Side-chain substitutions in an antibody against a bacterial cytoskeletal protein

The target is a bacterial polymer-forming cytoskeletal protein, or possibly one domain of it: MNVVGLNSLVIGTIECEKDVFVAGRFEGTIVTKGALHIYPEGEVKGTVKAKDLTVAGRIQGEIEVTNRLKVKNSANLEANISTRFLDWEEGAVLEGEVHTFY

The starting antibody Fv, numbered sequentially along each chain, is: VH: QVQLKESGPGLVAPSQSLSITCTVSGFSLTSYSVHWVRQPPGKGLEWLGVINTFGRTSYNSALMSRLSINRDNSKSQVFLKLNSLQTDDTAIYYCARALFYFFYTLAYWGQGTLVTVSA VL: DIQMTQSPASLSASVGETVTITCRASENIRDRLAWYQHKQGKSPQLLVYNADNLEEGVPSRFSGSGSGTQFSLKINSLQPEDFGSYYCQHYRFSRITFGGGTKLEIK

A model of the two together, with the target as the first chain:
């Protein structure tokens, strides 16, 4: 269980097998074999690799999702994205490119 | 301390291929994109392409049939290859790292390497 | 691809003058524009990003402005070290382009 808490700034690298939850600010690299969850207050700058990603907050950088990316209506993405499946809620904002693969 | 250094052949004959190596230090190639830019004599800067943090590439559309960019993360090296050289490929070739993770603002540059394409 | 039209192509000015260089994008790039200085024999130097953010270490006499498709770089009170070439560059998407450049010569 890996958490970046509200009102926190973490700079560095998270590499793990389990789910990661971001409610605060993270800068750097997140690599997980599990799911990454970015809460509405969460902000990530950098590189993200996950099996599944659910975003309700902000991401700026590069995103690779090996299975499913879910983008909630509150999300703001400034990113180049690679994902197998994409679930996009109306209202979400994207600046960047999306590449899907099978 | 972020550094980039280009190493190239100097002089190459037309119709041959150009290979330039960019050796980087102070950052990981999995964390920042690396770009190639050239400047022909008396002309402006021309962007050639990028390799992003996942190893995906995008190229200048006018050159993409002749260009490839590859990397070796374990050696901290990025490679530029340009095929079917002509004399107008003579230029100073730079590698550069973006300032931010996504925004391709090129804040860190190598010193450049001159490549002359001449019979 | 997005084309960047930069003007003027060359400019002569005296030390102490104020000059403005402009850049026009062929389509909306929001604020995703950078300015570079390139002196002969040196590597290019980033001056401005996001249209109006001054890079660390760049003198405050430099300023950028604009959004959408029209942008400007202004240099107040020119110094001898300011001569050289200036380039705009967009970075809205993964294939970036430079403007044609402006050569600034000191009279």
């Amino acid at each position: 269980m890996n958490v970046v808490g509200l009102n926190s700034l973490v700079i560095g690298t998270i590499e793990c097998e389990k789910d990661v939850f971001v409610a605060g600010r993270f800068e750097g690299t997140i690599v997980t074999k599990g799911a990454l969850h970015i809460y509405p207050e969460g902000e990530v700058k950098g590189t993200v690799k996950a099996k599944d990603l659910t975003v309700a907050g902000r991401i700026q950088g590069e995103i690779e999702v090996t299975n499913r990316l879910k983008v909630k209506n509150s999300a703001n993405l400034e990113a180049n994205i690679s994902t197998r499946f994409l679930d996009w809620e109306e209202g979400a904002v994207l600046e960047g490119e999306v590449h899907t693969f099978y | 301390q972020v550094q980039l250094k280009e190493s190239g052949p100097g002089l190459v004959a037309p119709s041959q291929s150009l290979s330039i190596t960019c050796t980087v230090s102070g950052f990981s190639l999995t964390s920042y994109s690396v770009h190639w830019v050239r400047q022909p004599p008396g002309k402006g800067l021309e962007w050639l392409g990028v390799i992003n943090t996942f190893g995906r590439t995008s190229y200048n559309s006018a050159l993409m049939s002749r260009l490839s960019i590859n990397r070796d993360n374990s050696k901290s090296q990025v490679f530029l290859k340009l095929n079917s050289l002509q004399t107008d490929d003579t230029a100073i070739y730079y590698c550069a790292r973006a300032l931010f993770y996504f925004f391709y603002t090129l804040a860190y540059w190598g010193q450049g390497t001159l490549v002359t394409v001449s019979a | 691809d997005i084309q960047m039209t930069q003007s003027p192509a060359s400019l002569s000015a005296s030390v102490g003058e104020t000059v403005t260089i402009t850049c026009r994008a062929s389509e909306n790039i929001r604020d995703r524009l950078a300015w570079y200085q390139h002196k002969q024999g040196k590597s290019p130097q980033l001056l401005v990003y996001n249209a109006d953010n001054l890079e660390e270490g760049v003198p405050s006499r430099f300023s950028g402005s604009g959004s959408g498709t029209q942008f400007s770089l202004k240099i107040n009170s020119l110094q001898p070290e300011d001569f050289g070439s200036y380039y705009c560059q967009h970075y809205r998407f993964s294939r970036i382009t430079f403007g044609g450049g402006t050569k600034l010569e000191i009279k």

All structures and binding outcomes here are computational estimates, and none has been measured.

Problem. What does light-chain R30V, in CDR-L1, do to the starting design?

Solution. Predicted affinity falls sharply, and the starting design remains the current lead. Arg30 forms a salt bridge with target Glu95, which a short, uncharged valine cannot replace. The variant has no reliable modelled pose.

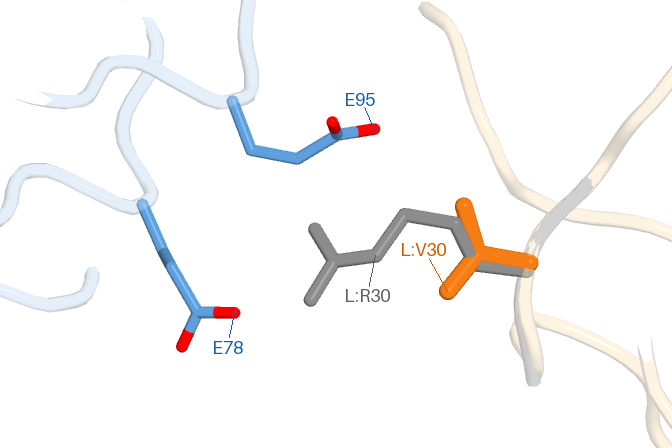
Light-chain R30V laid onto the earlier pose, with the old side chain gray, the new one orange and target Glu78 and Glu95 blue. These views use one predicted model apiece and draw its polar contacts as dashes; the description keeps to bonds found in a majority of the models.

Problem. How does heavy-chain S31Q + light-chain R30T fare?

Solution. It is strongly disfavored by the calculation and is dropped. Ser31, in CDR-H1, only grazes target Thr29 and Thr47, whereas Arg30 pairs with Glu95. No dependable pose emerges. The lost charge is again the likely cause, though glutamine may contribute.

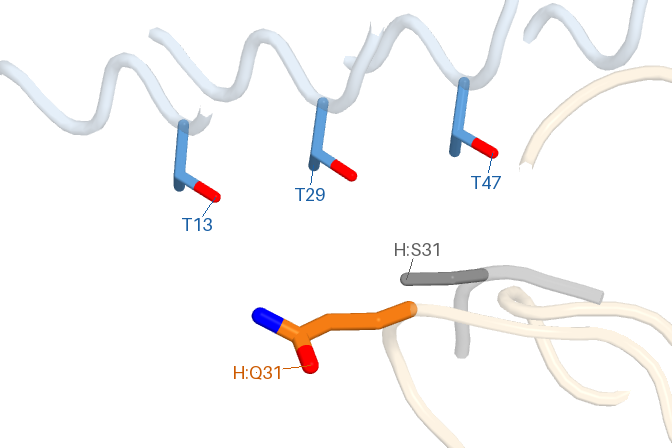
Heavy-chain S31Q with target Thr13, Thr29 and Thr47.

Problem. What follows from heavy-chain Y101N + light-chain R92G, in CDR-H3 and CDR-L3?

Solution. The pair is predicted to be neutral and is not kept. Tyr101 rests against target Glu27, Lys45 and Gly46, while asparagine only brushes Gly46 and Thr47. Glycine gives up Arg92's salt bridge to Glu95, and light-chain Ser94 loses its backbone hydrogen bond to Glu97.

New contacts may compensate: light-chain Arg32 reaches target Glu95, light-chain Phe93 meets Glu78, and heavy-chain Phe54 meets Lys49.

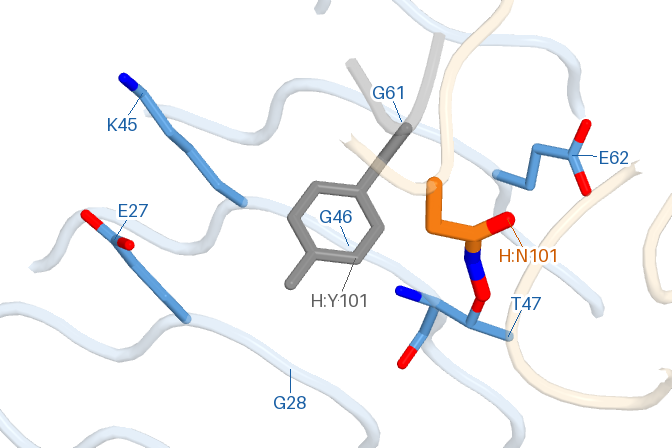
Heavy-chain Y101N with target Glu27, Lys45, Gly46 and Thr47.

Problem. What is the effect of heavy-chain T53K + light-chain R32K?

Solution. Computed binding goes down steeply, so neither is retained. Thr53, in CDR-H2, lies against target Glu62, and Arg32, in CDR-L1, bridges to Glu78. Lysine may be too long for the first site or lack arginine's broad hydrogen-bonding group at the second, but the pose is too uncertain to tell.

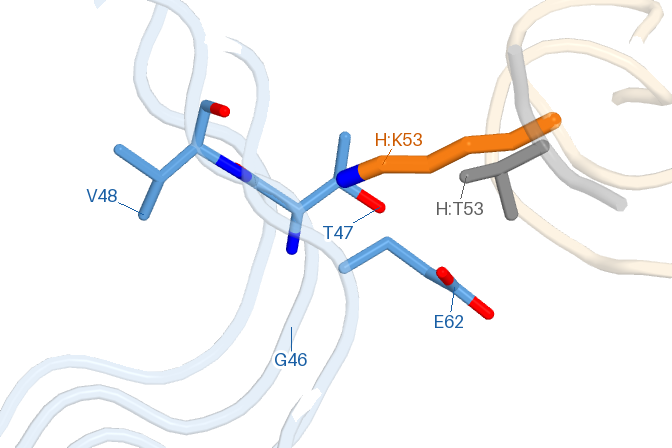
Heavy-chain T53K laid onto the earlier pose, with target Thr47 and Glu62.

Problem. How does light-chain R92Y compare with the current lead?

Solution. It is predicted to bind worse and is set aside. Tyrosine cannot reproduce the salt bridge to target Glu95, and its placement is unresolved. Since glycine was tolerated here alongside heavy-chain Y101N, the ring's bulk or a lack of compensating contacts may matter as well as charge.

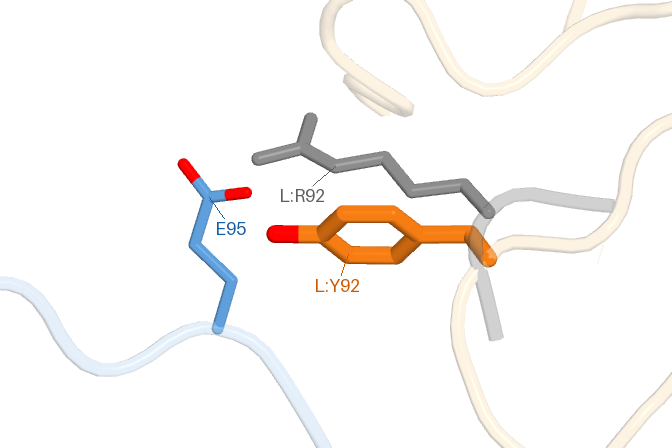
Light-chain R92Y with target Glu95.

Problem. What happens with heavy-chain F54Q + F102W?

Solution. The pair is predicted to be strongly deleterious and is discarded. Phe54, in CDR-H2, covers target Thr47, Glu62, Ile63 and Glu64. Phe102, in CDR-H3, lies across Gln60, Gly61, Glu78, Ala79 and Asn80. Glutamine removes a flat packing surface and tryptophan demands more room, so either could explain the lack of a settled pose.

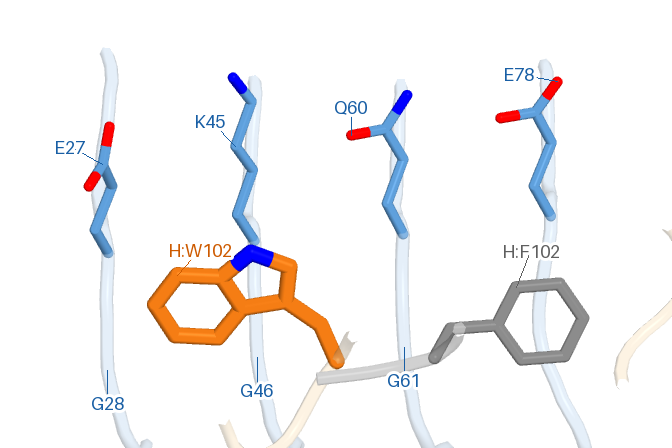
Heavy-chain F102W with target Gln60, Gly61 and Glu78.

Problem. What happens with heavy-chain T53V + F102Y?

Solution. Predicted affinity rises, and this variant becomes the current lead. Valine, similar in shape to threonine but nonpolar, keeps the contact with target Glu62. The pose shifts, and Tyr102 only skims Lys45 and Gln60. In CDR-H3, Phe100 now meets target Gly28 and Phe103 covers Gly46 and Gly61, while Tyr101 leaves Gly46. Light-chain Ser94 loses its hydrogen bonds to Glu97.

Glycines leave strand backbone exposed to flat rings, so the repacking plausibly explains the gain, though neither substitution can be credited alone.

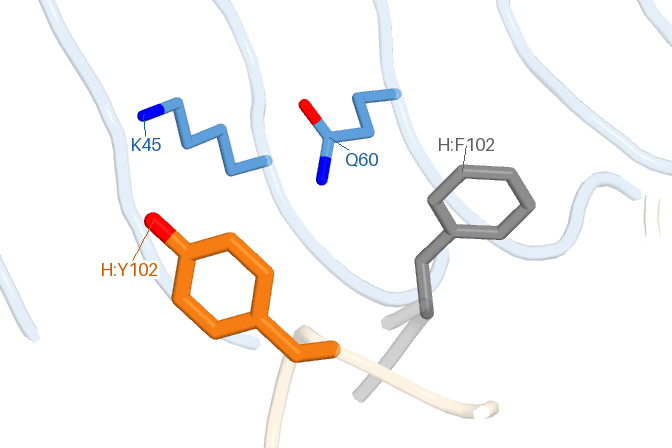
Heavy-chain F102Y with target Lys45 and Gln60, the earlier binder laid onto the variant's pose.

Problem. How does the current lead respond to heavy-chain Y104H + light-chain F93Y?

Solution. Computed binding drops heavily, and the current lead stands. Tyr104, in CDR-H3, hydrogen-bonds to target Asn80, and Phe93, in CDR-L3, leans on Glu95. Histidine may fall short of Asn80, or the added hydroxyl at 93 may not fit. Without a trustworthy pose, both remain possible.

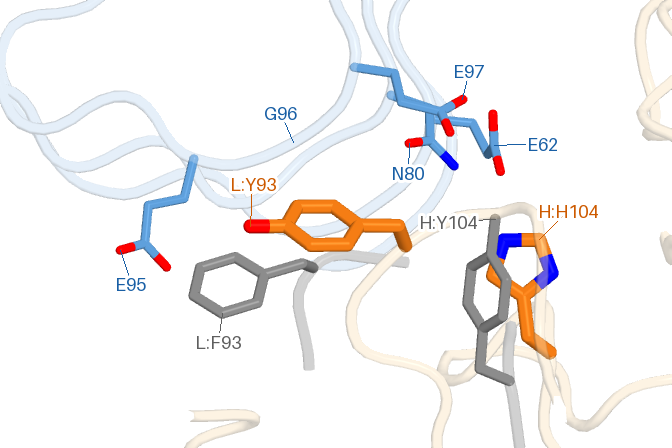
Heavy-chain Y104H and light-chain F93Y with target Glu62, Asn80, Glu95 and Glu97.

Problem. What does heavy-chain V53T + Y104F do?

Solution. It is predicted to bind far worse and is not adopted. No clear pose forms. Threonine was already accommodated beside target Glu62 in the starting design, so suspicion falls on removing the hydroxyl that bonds to Asn80, although this trial does not isolate it.

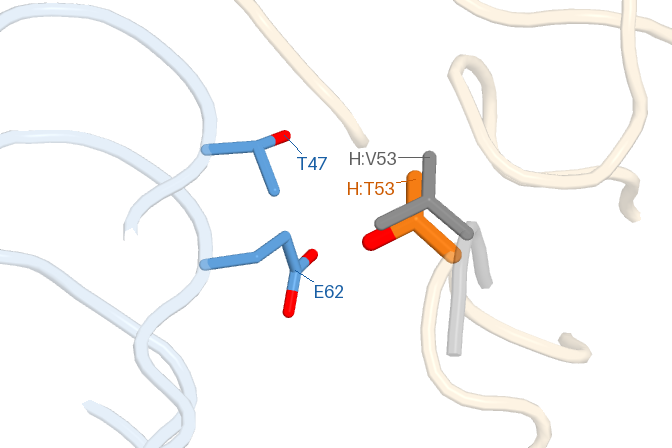
Heavy-chain V53T with target Thr47 and Glu62.

Problem. What about heavy-chain V53P alone?

Solution. The calculation strongly disfavors it, and valine stays. Proline restricts the backbone and lacks an amide hydrogen, so it may distort the loop that holds Val53 against target Glu62. The variant cannot be placed with confidence.

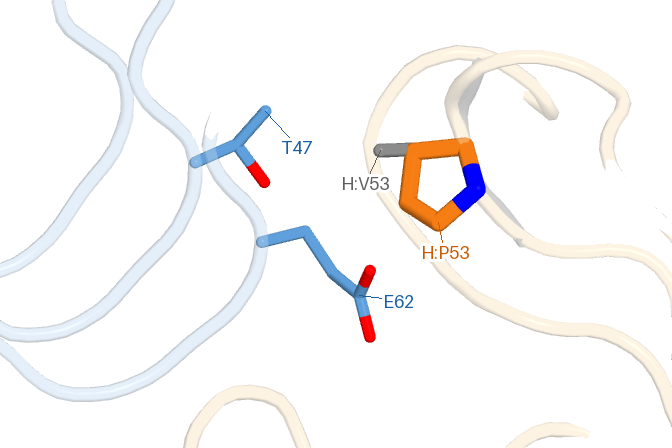
Heavy-chain V53P with target Thr47 and Glu62.

Problem. How does heavy-chain V53F + F100E fare?

Solution. Predicted affinity falls a long way, and both are rejected. Phenylalanine may overfill valine's space by target Glu62, while glutamate replaces the ring on Gly28 with a negative charge near an acidic surface. The pose is indeterminate, so neither explanation is established.

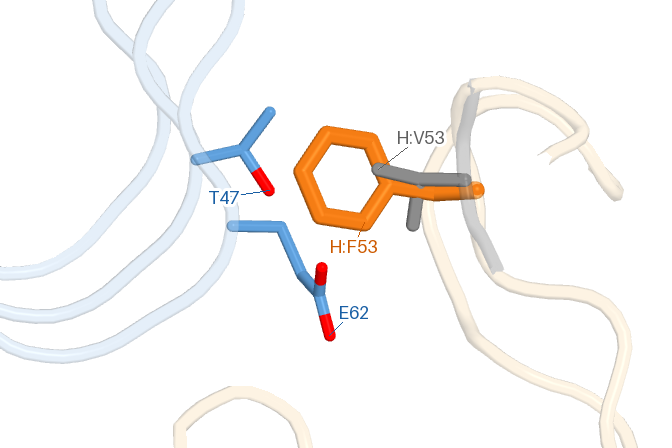
Heavy-chain V53F laid onto the earlier pose, with target Thr47 and Glu62.

Problem. What comes of heavy-chain S33N, in CDR-H1?

Solution. It is predicted to be beneficial and joins the current lead. Ser33 makes no lasting target contact, whereas asparagine reaches Glu62, packing against it and forming a hydrogen bond. Heavy-chain Tyr104 also gains a bond to Glu62. The longer amide probably helps satisfy that carboxylate.

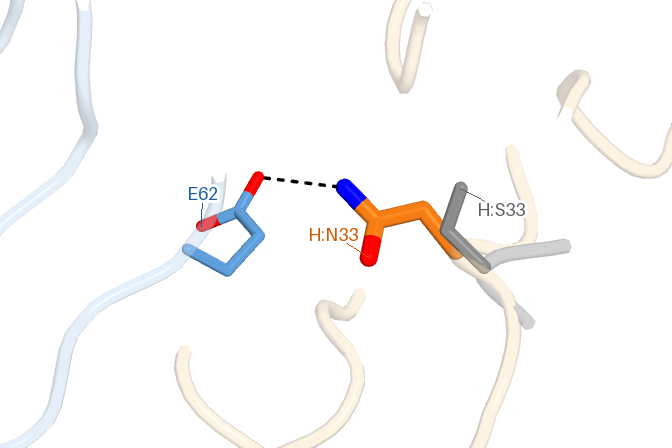
Heavy-chain S33N with target Glu62.

Problem. What is the effect of light-chain R30K + R95K?

Solution. Computed binding goes down, so the arginines stay. In the current lead, Arg30 bridges target Glu78 and Glu95, but lysine holds only Glu95. Arg95, in CDR-L3, pairs with target Glu97, which lysine scarcely reaches. Charge is unchanged, suggesting that arginine's reach and forked tip matter.

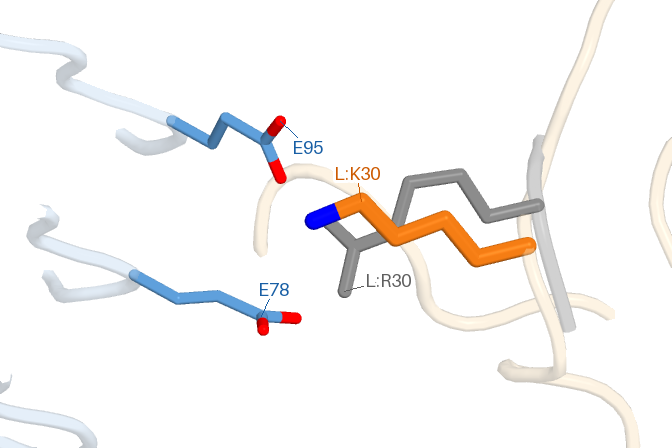
Light-chain R30K with target Glu78 and Glu95.

Problem. What follows from heavy-chain A98G + F100P, both in CDR-H3?

Solution. The pair is favored by the calculation and enters the current lead. Position 98 has no stable target contact before or after, and proline gives up Phe100's contact with Gly28. Heavy-chain Tyr101 takes over Gly28, and heavy-chain Arg56 gains packing and a hydrogen bond with target His99, while light-chain Ser94 loses a bond to Asn80.

The effect seems indirect, perhaps through loop shape, and cannot be assigned to either substitution.

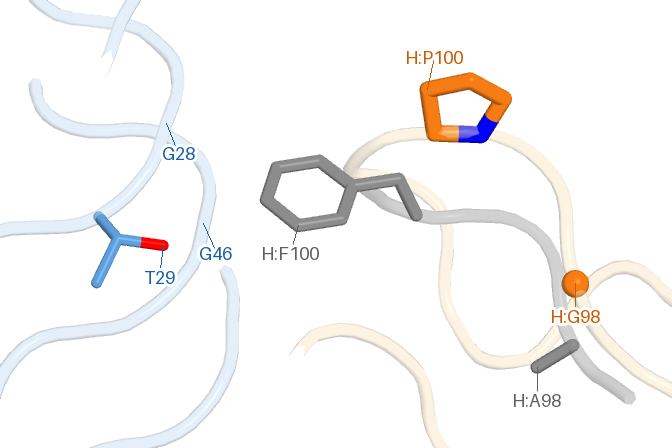
Heavy-chain A98G and F100P with target Gly28, Thr29 and Gly46.

Problem. How does light-chain R30H compare?

Solution. It is predicted to bind worse and is not carried forward. Histidine touches and hydrogen-bonds to target Glu95, but arginine's salt bridges to Glu78 and Glu95 are gone. A shorter, mostly neutral side chain seems a poor match for these acids.

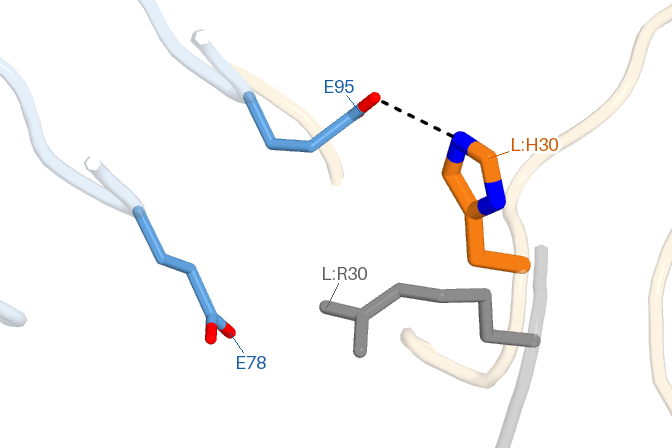
Light-chain R30H with target Glu78 and Glu95.

Problem. What does heavy-chain N33Y + F103D do?

Solution. Predicted affinity falls sharply, leaving the current lead unchanged. Asn33 bonds to target Glu62, and Phe103 covers Gly46, Gly61 and Glu62. Tyrosine may crowd this site, while aspartate removes a ring and could repel Glu62. No convincing pose is found, and the effects cannot be separated.

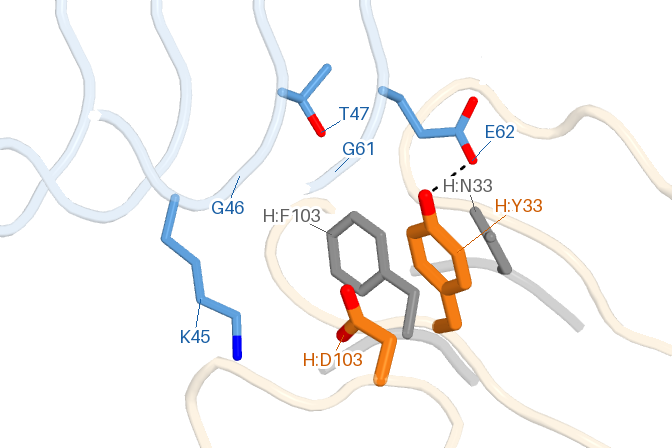
Heavy-chain N33Y and F103D with target Gly46, Gly61 and Glu62.

The best design carries heavy-chain S33N + T53V + A98G + F100P + F102Y. It has a confidently modelled interface and is predicted to bind far better than the start: VH: QVQLKESGPGLVAPSQSLSITCTVSGFSLTSYNVHWVRQPPGKGLEWLGVINVFGRTSYNSALMSRLSINRDNSKSQVFLKLNSLQTDDTAIYYCARGLPYYFYTLAYWGQGTLVTVSA VL: DIQMTQSPASLSASVGETVTITCRASENIRDRLAWYQHKQGKSPQLLVYNADNLEEGVPSRFSGSGSGTQFSLKINSLQPEDFGSYYCQHYRFSRITFGGGTKLEIK

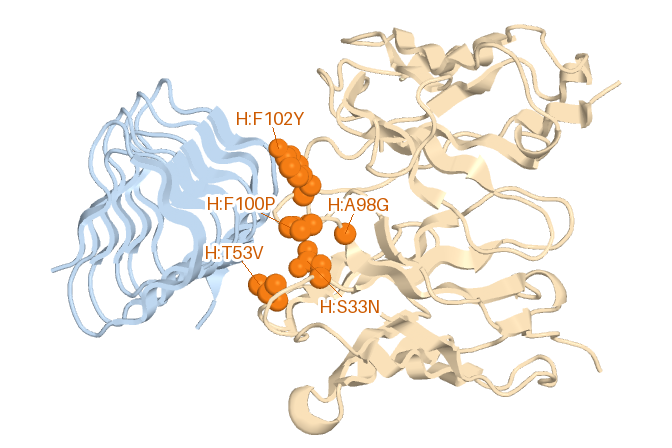
The final complex, with the target pale blue, the binder pale orange and side chains that differ from the start as orange spheres.

Against this target, the predictions favor arginines facing Glu78, Glu95 and Glu97. The clearest case is light-chain position 30, supported by positions 32, 92 and 95. Around target Glu62, they favor neutral hydrogen-bond donors, namely heavy-chain Asn33, Asn52 and Tyr104, the last also reaching Asn80, with a compact valine at heavy-chain 53.

The favored design lays heavy-chain rings across the target's strands: Phe54 over Thr47, Lys49 and Glu62 to Glu64, Phe103 over Gly46 and Gly61, and Tyr101 and Tyr102 by Lys45 and Gln60. Tyr101 may be replaceable, and heavy-chain 100 needs no ring when proline accompanies Gly98.

The calculations argue against replacing light-chain Arg30 or putting proline at heavy-chain 53. Less certainly, since the substitutions came in pairs, they discourage lysine for the other arginines, large residues at heavy-chain 33 or 53, acids in CDR-H3, and loss of the Phe54 ring or Tyr104 hydroxyl.